The starting design is an antibody Fv modelled against a sporulation protein of the YlmC/YmxH family from Bacillota. Every structure and every verdict on binding here comes from computation, and nothing has been measured.

Target sequence: MLLSELAEKEIVNLHDGAKLGTMGESDIRINDQGGIEAIIVSPRANHVWFLAKNSNRENENIVIPWQAVKKIGNEVIIVDIDIPSL

Starting design: VH: EVQLVQSGAEVKKPGESLKISCKGSGYTFSMYYIGWVRQMPGKGLEWMGDIFVYKSRTTYSEKFKVQVTISADKSISTAYLQWSSLKASDTAMYYCARGPSSFSSDDDEDSMYWGQGTLVTVSS VL: DIVMTQTPLSLSVTPGQPASISCRSSQSLLDSDGDNYLHWYLQKPGQSPQLLIYKASNRASGVPDRFSGSGSGTDFTLKISRVEAEDVGVYYCSQGYELPITFGQGTKVEIK

Here is the predicted structure of the unmutated complex.
Amino acid sequence: MLLSELAEKEIVNLHDGAKLGTMGESDIRINDQGGIEAIIVSPRANHVWFLAKNSNRENENIVIPWQAVKKIGNEVIIVDIDIPSL
Amino acid sequence: EVQLVQSGAEVKKPGESLKISCKGSGYTFSMYYIGWVRQMPGKGLEWMGDIFVYKSRTTYSEKFKVQVTISADKSISTAYLQWSSLKASDTAMYYCARGPSSFSSDDDEDSMYWGQGTLVTVSS
Amino acid sequence: DIVMTQTPLSLSVTPGQPASISCRSSQSLLDSDGDNYLHWYLQKPGQSPQLLIYKASNRASGVPDRFSGSGSGTDFTLKISRVEAEDVGVYYCSQGYELPITFGQGTKVEIK
């Protein structure tokens, strides 16, 4: 599988079907052995929880361990976002 | 279906401790903030603070910062509001609420859910 | 803290008649992107609050089009074109412009 093909796939959370954007909008952490460790998902929207301005909040990434990837399909990557990081 | 279910009503005396809960279901609990709102009898709404569950990062209204502790246990999809020593002035209805996630491309700006409320009565 | 002032605090309305609620903030809620961080909630008797209008003029999902919000900066209005029995409750404006999030005192709407 080419990186360009992977980049087009949408990340979908297993438990609720939540769409987390595409792989191309995310980052990948790679270890010293060249293996993929995690998908790094950045905040994507100016959504404000409780309708407050997002600029009043920390912009923190979500780290999805590679072991949380359940399926790589033609158009989507299914992840389980609640699996603890290793 | 997204739900927030709060623990039952409490009757307490001044000086006692209390921990009330807010259990989320139907969504990825860790990806969201849970906020707490106080409503004193016959009064309006007051934002107390919130927690981003994934990082356990809390933000408090200065008014409540030393009065309460906000926490969460993501393994059981539950947020908490806690007092170490209750006062009669803590008598109120307490709501939890969840807004949209900054990480979900599906959540609309108006994606908001409220728990049913927990009535806390503190009397001597 | 941003102070939110609602008027009137109480409103008694004949069914089918219009109602109007004013909310004034102690400082501008208009951000540099053109959004007003002013929101309206309805708390029906015995219920949790529910979002009605967000960012001054946008109706939340499922809110009837008889509800409308207007205004900018420091002066905002919620209008109900034809009040129905299900509209009774307390209406709150709220600001999300800066922390702490603050609410108006509430406007109790009753049917007479």
């Amino acid at each position: 599988m080419l990186l360009s093909e992977l980049a087009e796939k949408e990340i979908v959370n297993l438990h609720d079907g939540a769409k987390l954007g595409t792989m191309g909008e995310s980052d990948i952490r790679i270890n010293d052995q060249g293996g993929i460790e995690a998908i790094i998902v950045s905040p994507r929207a100016n959504h404000v929880w409780f309708l407050a301005k997002n600029s009043n909040r920390e912009n923190e990434n979500i780290v999805i361990p590679w072991q949380a990837v359940k399926k790589i399909g033609n158009e989507v990557i299914i992840v389980d976002i609640d699996i603890p990081s290793l | 279906e997204v739900q927030l279910v709060q623990s039952g009503a409490e009757v307490k005396k001044p000086g006692e401790s209390l921990k009330i809960s807010c259990k989320g279901s139907g969504y990825t609990f860790s990806m969201y903030y849970i906020g707490w709102v106080r409503q004193m009898p016959g009064k309006g709404l007051e934002w107390m603070g919130d927690i981003f569950v994934y990082k356990s990062r809390t933000t408090y209204s200065e008014k409540f910062k030393v009065q309460v502790t906000i926490s969460a246990d993501k393994s059981i999809s539950t947020a908490y509001l806690q007092w170490s020593s209750l006062k009669a002035s803590d008598t109120a209805m307490y709501y939890c609420a969840r807004g949209p996630s900054s990480f979900s491309s599906d959540d609309d700006e108006d994606s908001m859910y409220w728990g049913q409320g927990t009535l806390v009565t503190v009397s001597s | 803290d941003i102070v939110m002032t609602q008027t009137p605090l109480s409103l008694s309305v004949t069914p089918g008649q219009p109602a109007s609620i004013s909310c004034r903030s102690s400082q501008s809620l208009l951000d540099s992107d053109g959004d007003n961080y002013l929101h309206w909630y309805l708390q029906k008797p015995g219920q949790s609050p529910q979002l009605l209008i967000y960012k001054a003029s946008n109706r939340a999902s499922g809110v009837p089009d008889r509800f409308s919000g207007s205004g900018s900066g420091t002066d905002f209005t919620l209008k109900i074109s034809r009040v129905e029995a299900e509209d009774v409750g307390v209406y709150y404006c709220s600001q999300g412009y800066e922390l702490p999030i603050t609410f108006g005192q509430g406007t109790k709407v009753e049917i007479k």

Residues are numbered sequentially along each chain, without an antibody numbering scheme. The target's hydrophobic Trp49, Phe50 and Leu51 sit where VH meets VL, and the VL loops hold the stretch that follows, around Lys53. VH Phe103, in CDR-H3, lies against target Val41, Pro43 and Ile62, while CDR-H2 faces target Glu60 and Ile62. Each step makes one change to the parent, the best design so far.

## Step 1: VL position 39

Phenylalanine goes in place of VL His39, a CDR-L1 residue that touches target Leu51 and hydrogen-bonds to its backbone. Computed binding goes up, and this variant becomes the parent. Phe39 has no steady target contact, but VL Asp31 gains a hydrogen bond to target Asn54, and VL Asp33 a salt bridge to target Lys53. The benefit may be indirect, through a resettling of the loop.

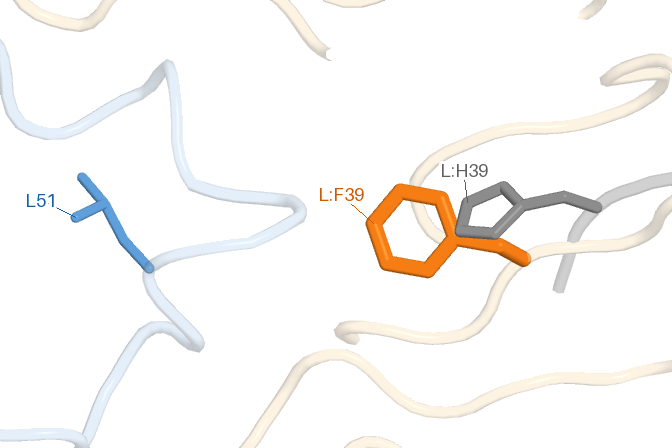
Phenylalanine in place of VL His39 near target Leu51, with the old side chain gray, the new one orange and the target blue. Only one of the repeated predictions is pictured each time, with dashes for its possible hydrogen bonds; the description keeps to bonds found in a majority of the models.

## Step 2: VH position 104

Tyrosine is tried in place of VH Ser104, which only grazes target Lys19, Arg44 and His47 from CDR-H3. The ranking hardly moves, so the parent stays. The ring reaches target Ala18 and Leu20, but VH Thr28 loses its hydrogen bonds to target Asn13 and Asp16, perhaps offsetting the gain.

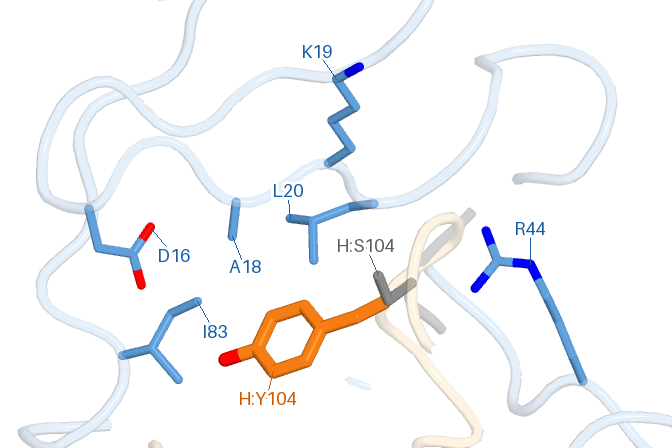
Tyrosine in place of VH Ser104, with target Ala18, Lys19, Leu20 and Arg44.

## Step 3: VH position 100

In CDR-H3, VH Pro100 rests against target His47. With tyrosine in its place, predicted affinity is lower and the change is dropped. The model cannot place this variant reliably, so its contacts offer no explanation.

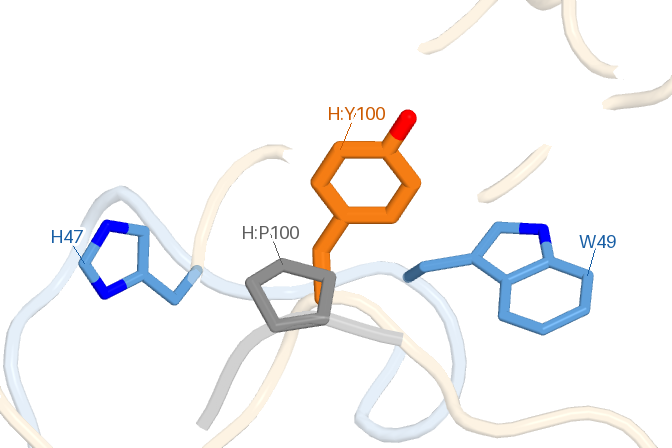
Tyrosine in place of VH Pro100, laid onto the parent's pose beside target His47 and Trp49.

## Step 4: VH position 103

Tyrosine in place of VH Phe103 adds a hydroxyl to a ring touching target Val41 to Pro43 and Glu60 to Ile62. Computed binding is about level, and phenylalanine stays. Tyrosine hydrogen-bonds to the backbone of target Glu60 but gives up packing against Val41, Glu60 and Asn61, apparently an even trade.

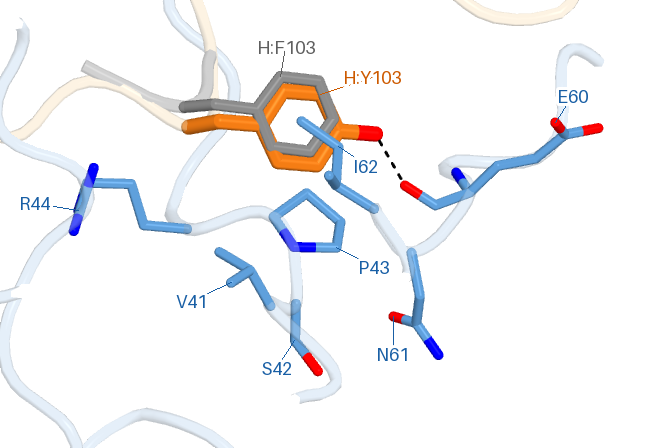
Tyrosine in place of VH Phe103, among target Val41, Pro43, Glu60 and Ile62.

## Step 5: VL position 96

Arginine goes in place of VL Gly96, whose backbone in CDR-L3 hydrogen-bonds to that of target Lys53. The variant ranks lower and is set aside. No dependable pose emerges, though a long, charged side chain plausibly fits poorly beside the target's hydrophobic stretch.

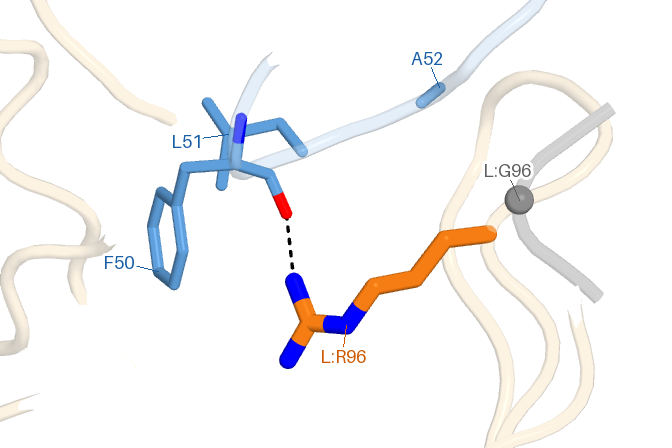
Arginine in place of VL Gly96, with target Phe50, Leu51 and Ala52.

## Step 6: VH position 54

VH Tyr54, in CDR-H2, contacts target Ile62 and hydrogen-bonds to the backbone of target Val63. Asparagine in its place leaves predicted affinity much the same, and the parent stands. The smaller residue only brushes target Asn61 and Ile62, but VH Phe52 now meets Ile62 and may compensate.

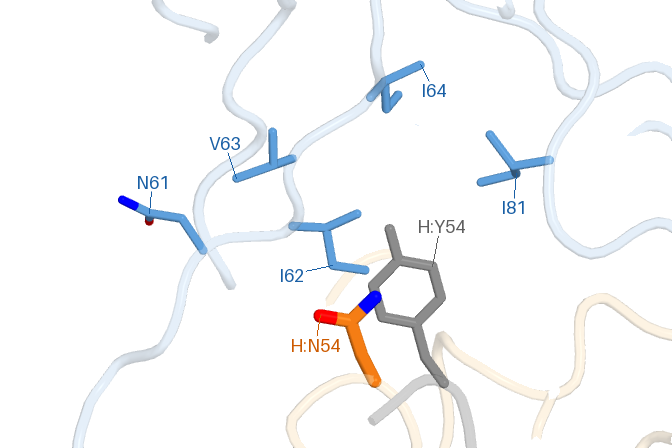
Asparagine in place of VH Tyr54, near target Asn61, Ile62 and Val63.

## Step 7: VL position 98

Glutamine in place of VL Glu98 removes a CDR-L3 charge that scarcely reaches target Ala52 and Asn54. The change is expected neither to help nor to hurt, and is not kept. Glutamine merely skims Ala52, suggesting a peripheral position where charge matters little.

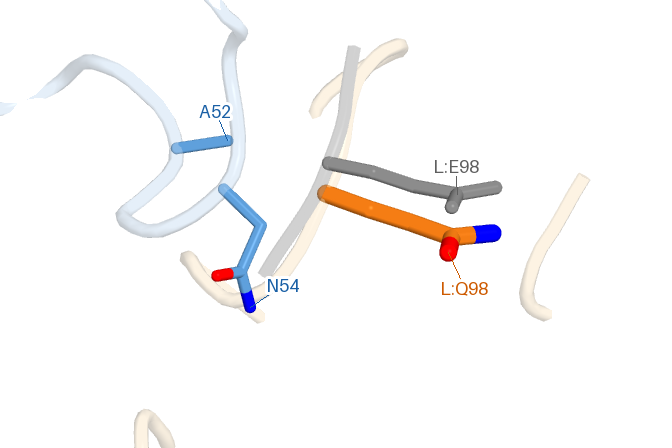
Glutamine in place of VL Glu98, with target Ala52 and Asn54.

## Step 8: VH position 100

Leucine is tried in place of VH Pro100, the neighbor of target His47. Computed binding falls sharply, and proline stays. The pose is uncertain, but since tyrosine also loses ground, proline's compact, rigid ring may shape CDR-H3 in a way larger residues cannot.

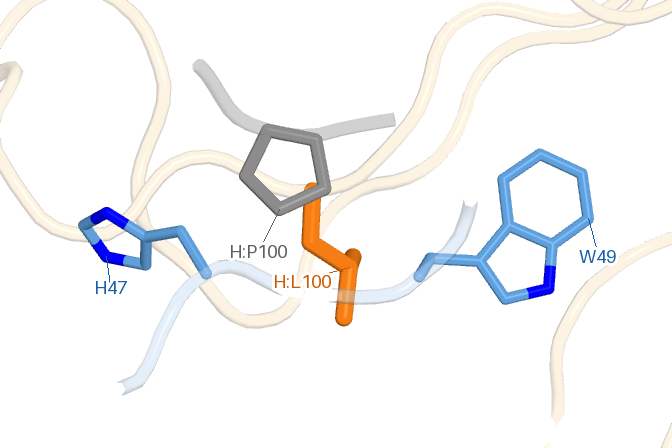
Leucine in place of VH Pro100, laid onto the parent's pose beside target His47 and Trp49.

## Step 9: VL position 37

Phenylalanine in place of VL Tyr37 takes the hydroxyl from a CDR-L1 ring lying against target Val48 and Lys53. The variant ranks alongside the parent, which is retained. The ring loses Val48 but keeps Lys53, so the hydroxyl seems dispensable.

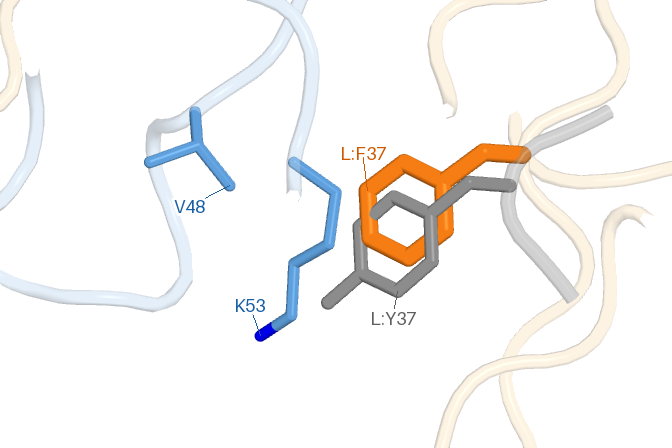
Phenylalanine in place of VL Tyr37, with target Val48 and Lys53.

## Step 10: VH position 97

Aspartate goes in place of VH Ala97, which meets target Trp49 and Phe50 at the base of CDR-H3. By the model, this variant is far less likely to bind, and it is discarded. It has no trustworthy pose, but a likely cause is the cost of burying a charge against aromatic rings.

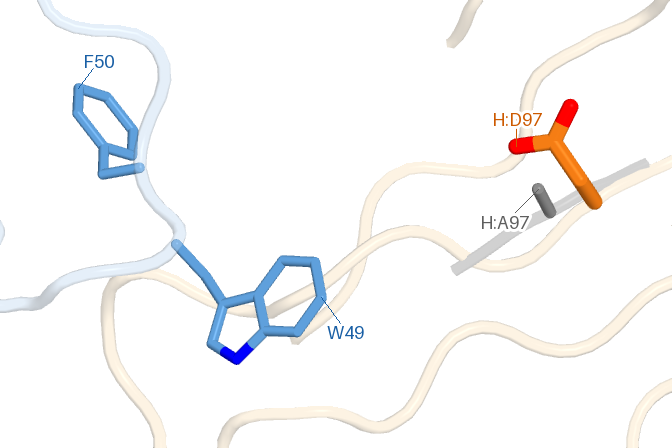
Aspartate in place of VH Ala97, with target Trp49 and Phe50.

## Step 11: VL position 96

Serine in place of VL Gly96 adds a small side chain at the backbone link to target Lys53. Predicted affinity is lower, so glycine remains. Serine keeps that link, touches target Trp49 and hydrogen-bonds to the backbones of Val48 and Trp49, while VH Thr28 and Phe103 lose contacts. Taken with the arginine result, this suggests that a side chain here disturbs the wider fit, even when it adds local bonds.

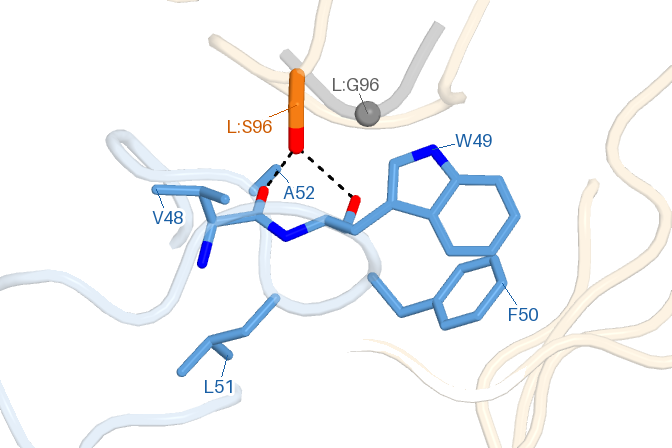
Serine in place of VL Gly96, beside target Val48 to Ala52.

## Step 12: VH position 59

Serine is put in place of VH Thr59, a CDR-H2 residue in faint contact with target Arg57. Computed binding holds steady, and the parent is unchanged. Serine's contact is just as faint, so threonine's methyl group probably contributes little in this pose.

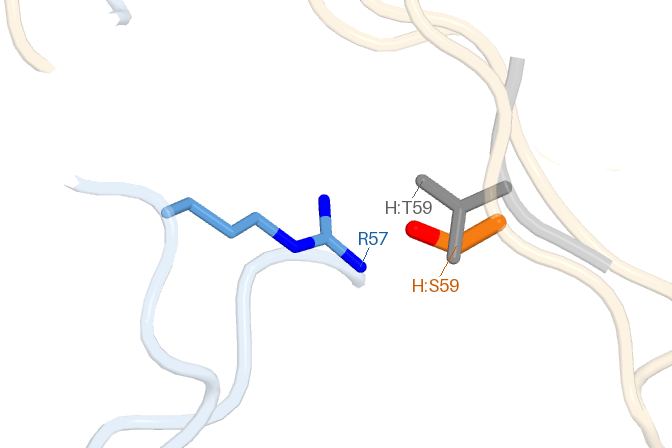
Serine in place of VH Thr59, near target Arg57.

## Step 13: VH position 54

Leucine goes in place of VH Tyr54, the partner of target Ile62 and the Val63 backbone. The two designs rank about equally, and tyrosine stays. Leucine keeps the Ile62 contact without the hydrogen bond, which, as with asparagine, appears unnecessary.

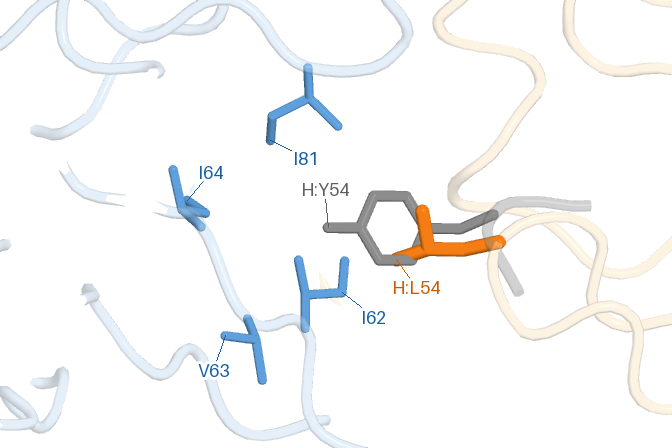
Leucine in place of VH Tyr54, near target Ile62, Val63 and Ile81.

## Step 14: VL position 98

Aspartate in place of VL Glu98 shortens the side chain at the fringe of target Ala52 and Asn54. Predicted affinity is essentially unchanged, and the parent carries on. Aspartate hydrogen-bonds to Asn54 while VL Asp31 stops doing so, which looks like a simple exchange of partners.

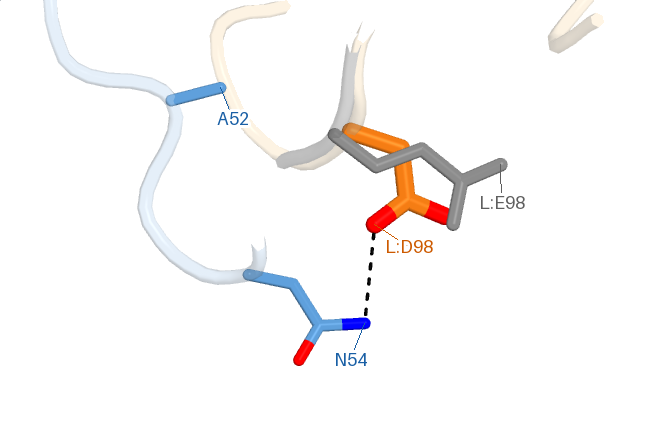
Aspartate in place of VL Glu98, with target Ala52 and Asn54.

## Step 15: VH position 55

Methionine is tried in place of VH Lys55, which leans on target Glu60 from CDR-H2. The variant ranks higher and becomes the parent. Methionine lies against target Ile62 and Ile83, a nonpolar surface that probably suits it better than it would lysine. The interface also shifts: VH Tyr33 gains a hydrogen bond to target Glu60 and VH Phe52 meets target Pro43, while VH Thr28 loses its bonds to target Asn13 and Asp16.

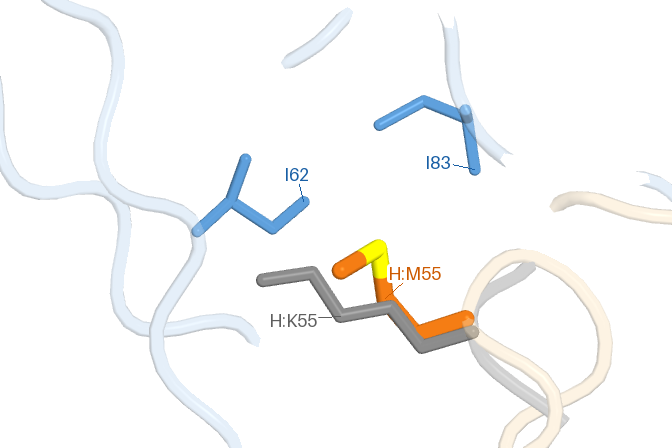
Methionine in place of VH Lys55, with the earlier binder laid onto the new pose beside target Ile62 and Ile83.

## Step 16: VH position 57

Lysine goes in place of VH Arg57, a CDR-H2 residue that now hydrogen-bonds to the backbone of target Asn59. The change is expected to help and is carried forward. Lysine rests against target Glu60, while framework residues VH Asp73 and Lys74 reach target Leu86 and Pro84, respectively. With the charge unchanged, the slimmer side chain may let VH settle closer.

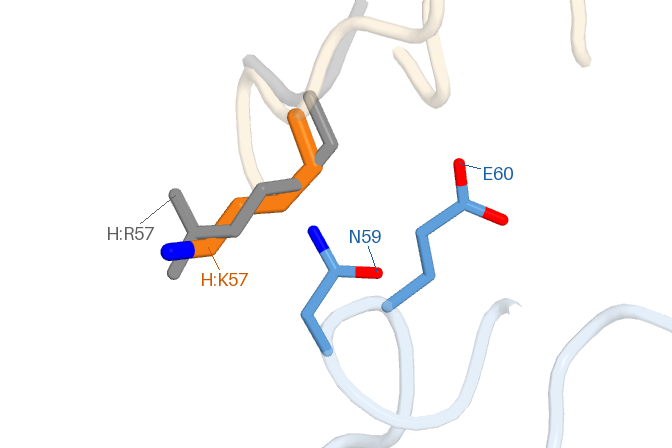
Lysine in place of VH Arg57, with target Asn59 and Glu60.

## Step 17: VH position 101

Tyrosine is put in place of VH Ser101, a CDR-H3 residue that hardly touches target His47. Computed binding goes up, and the change is kept. Tyrosine lies along target Lys19 and hydrogen-bonds to its backbone. That longer reach seems to outweigh the lost contacts of VH Asp73 with target Leu86 and VH Ser102 with target Pro43.

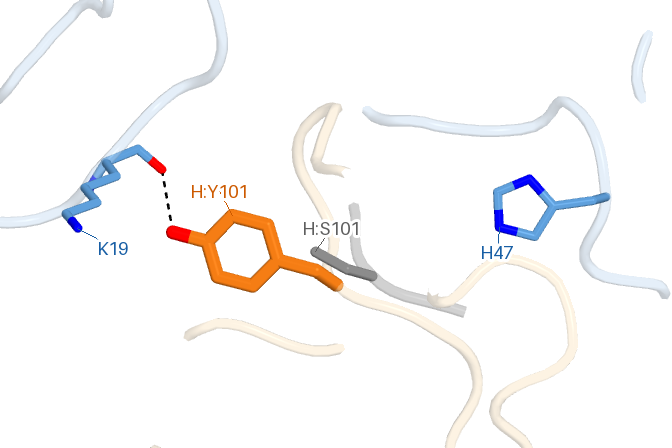
Tyrosine in place of VH Ser101, with target Lys19 and His47.

## What the target wants from a binder

The best design combines VL Phe39 with VH Met55, Lys57 and Tyr101. It ranks far above the start, and its interface is predicted with confidence.

Final design: VH: EVQLVQSGAEVKKPGESLKISCKGSGYTFSMYYIGWVRQMPGKGLEWMGDIFVYMSKTTYSEKFKVQVTISADKSISTAYLQWSSLKASDTAMYYCARGPYSFSSDDDEDSMYWGQGTLVTVSS VL: DIVMTQTPLSLSVTPGQPASISCRSSQSLLDSDGDNYLFWYLQKPGQSPQLLIYKASNRASGVPDRFSGSGSGTDFTLKISRVEAEDVGVYYCSQGYELPITFGQGTKVEIK

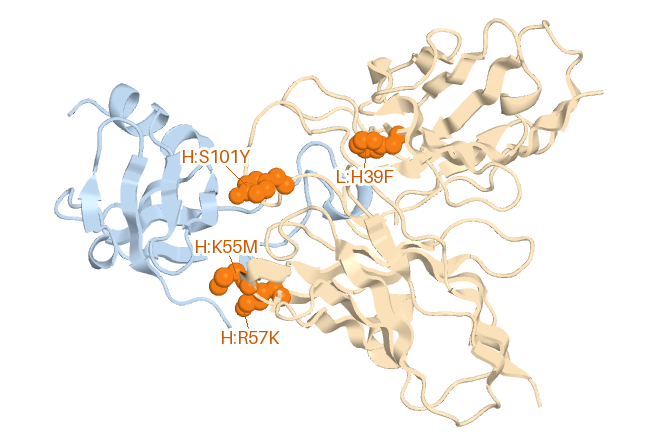
The whole final complex, with the target pale blue, the binder pale orange and the side chains that differ from the start as orange spheres.

The predictions favor a largely nonpolar cradle for target Trp49 and Phe50, lined by VH Tyr33, Trp47, Ala97 and Met112 and by VL Tyr41 and Ile101. Nearby, they prefer phenylalanine to histidine at VL 39. Target Lys53 is held by the acidic VL Asp31 and Asp33, an aromatic ring at VL 37 and the backbone of VL Gly96.

Around target Ile62, the favored side chains are an aromatic at VH 103 and methionine at VH 55. Lysine is preferred to arginine at VH 57, and tyrosine at VH 101 supplies the reach to target Lys19. The changes tried at VH 54, 59 and 104 and at VL 98 make little predicted difference, although all precede the shift that accompanies VH Met55.

The predictions argue against an acidic residue at VH 97, bulky replacements for VH Pro100 and added side chains at VL Gly96. At these positions they favor keeping alanine, proline and glycine.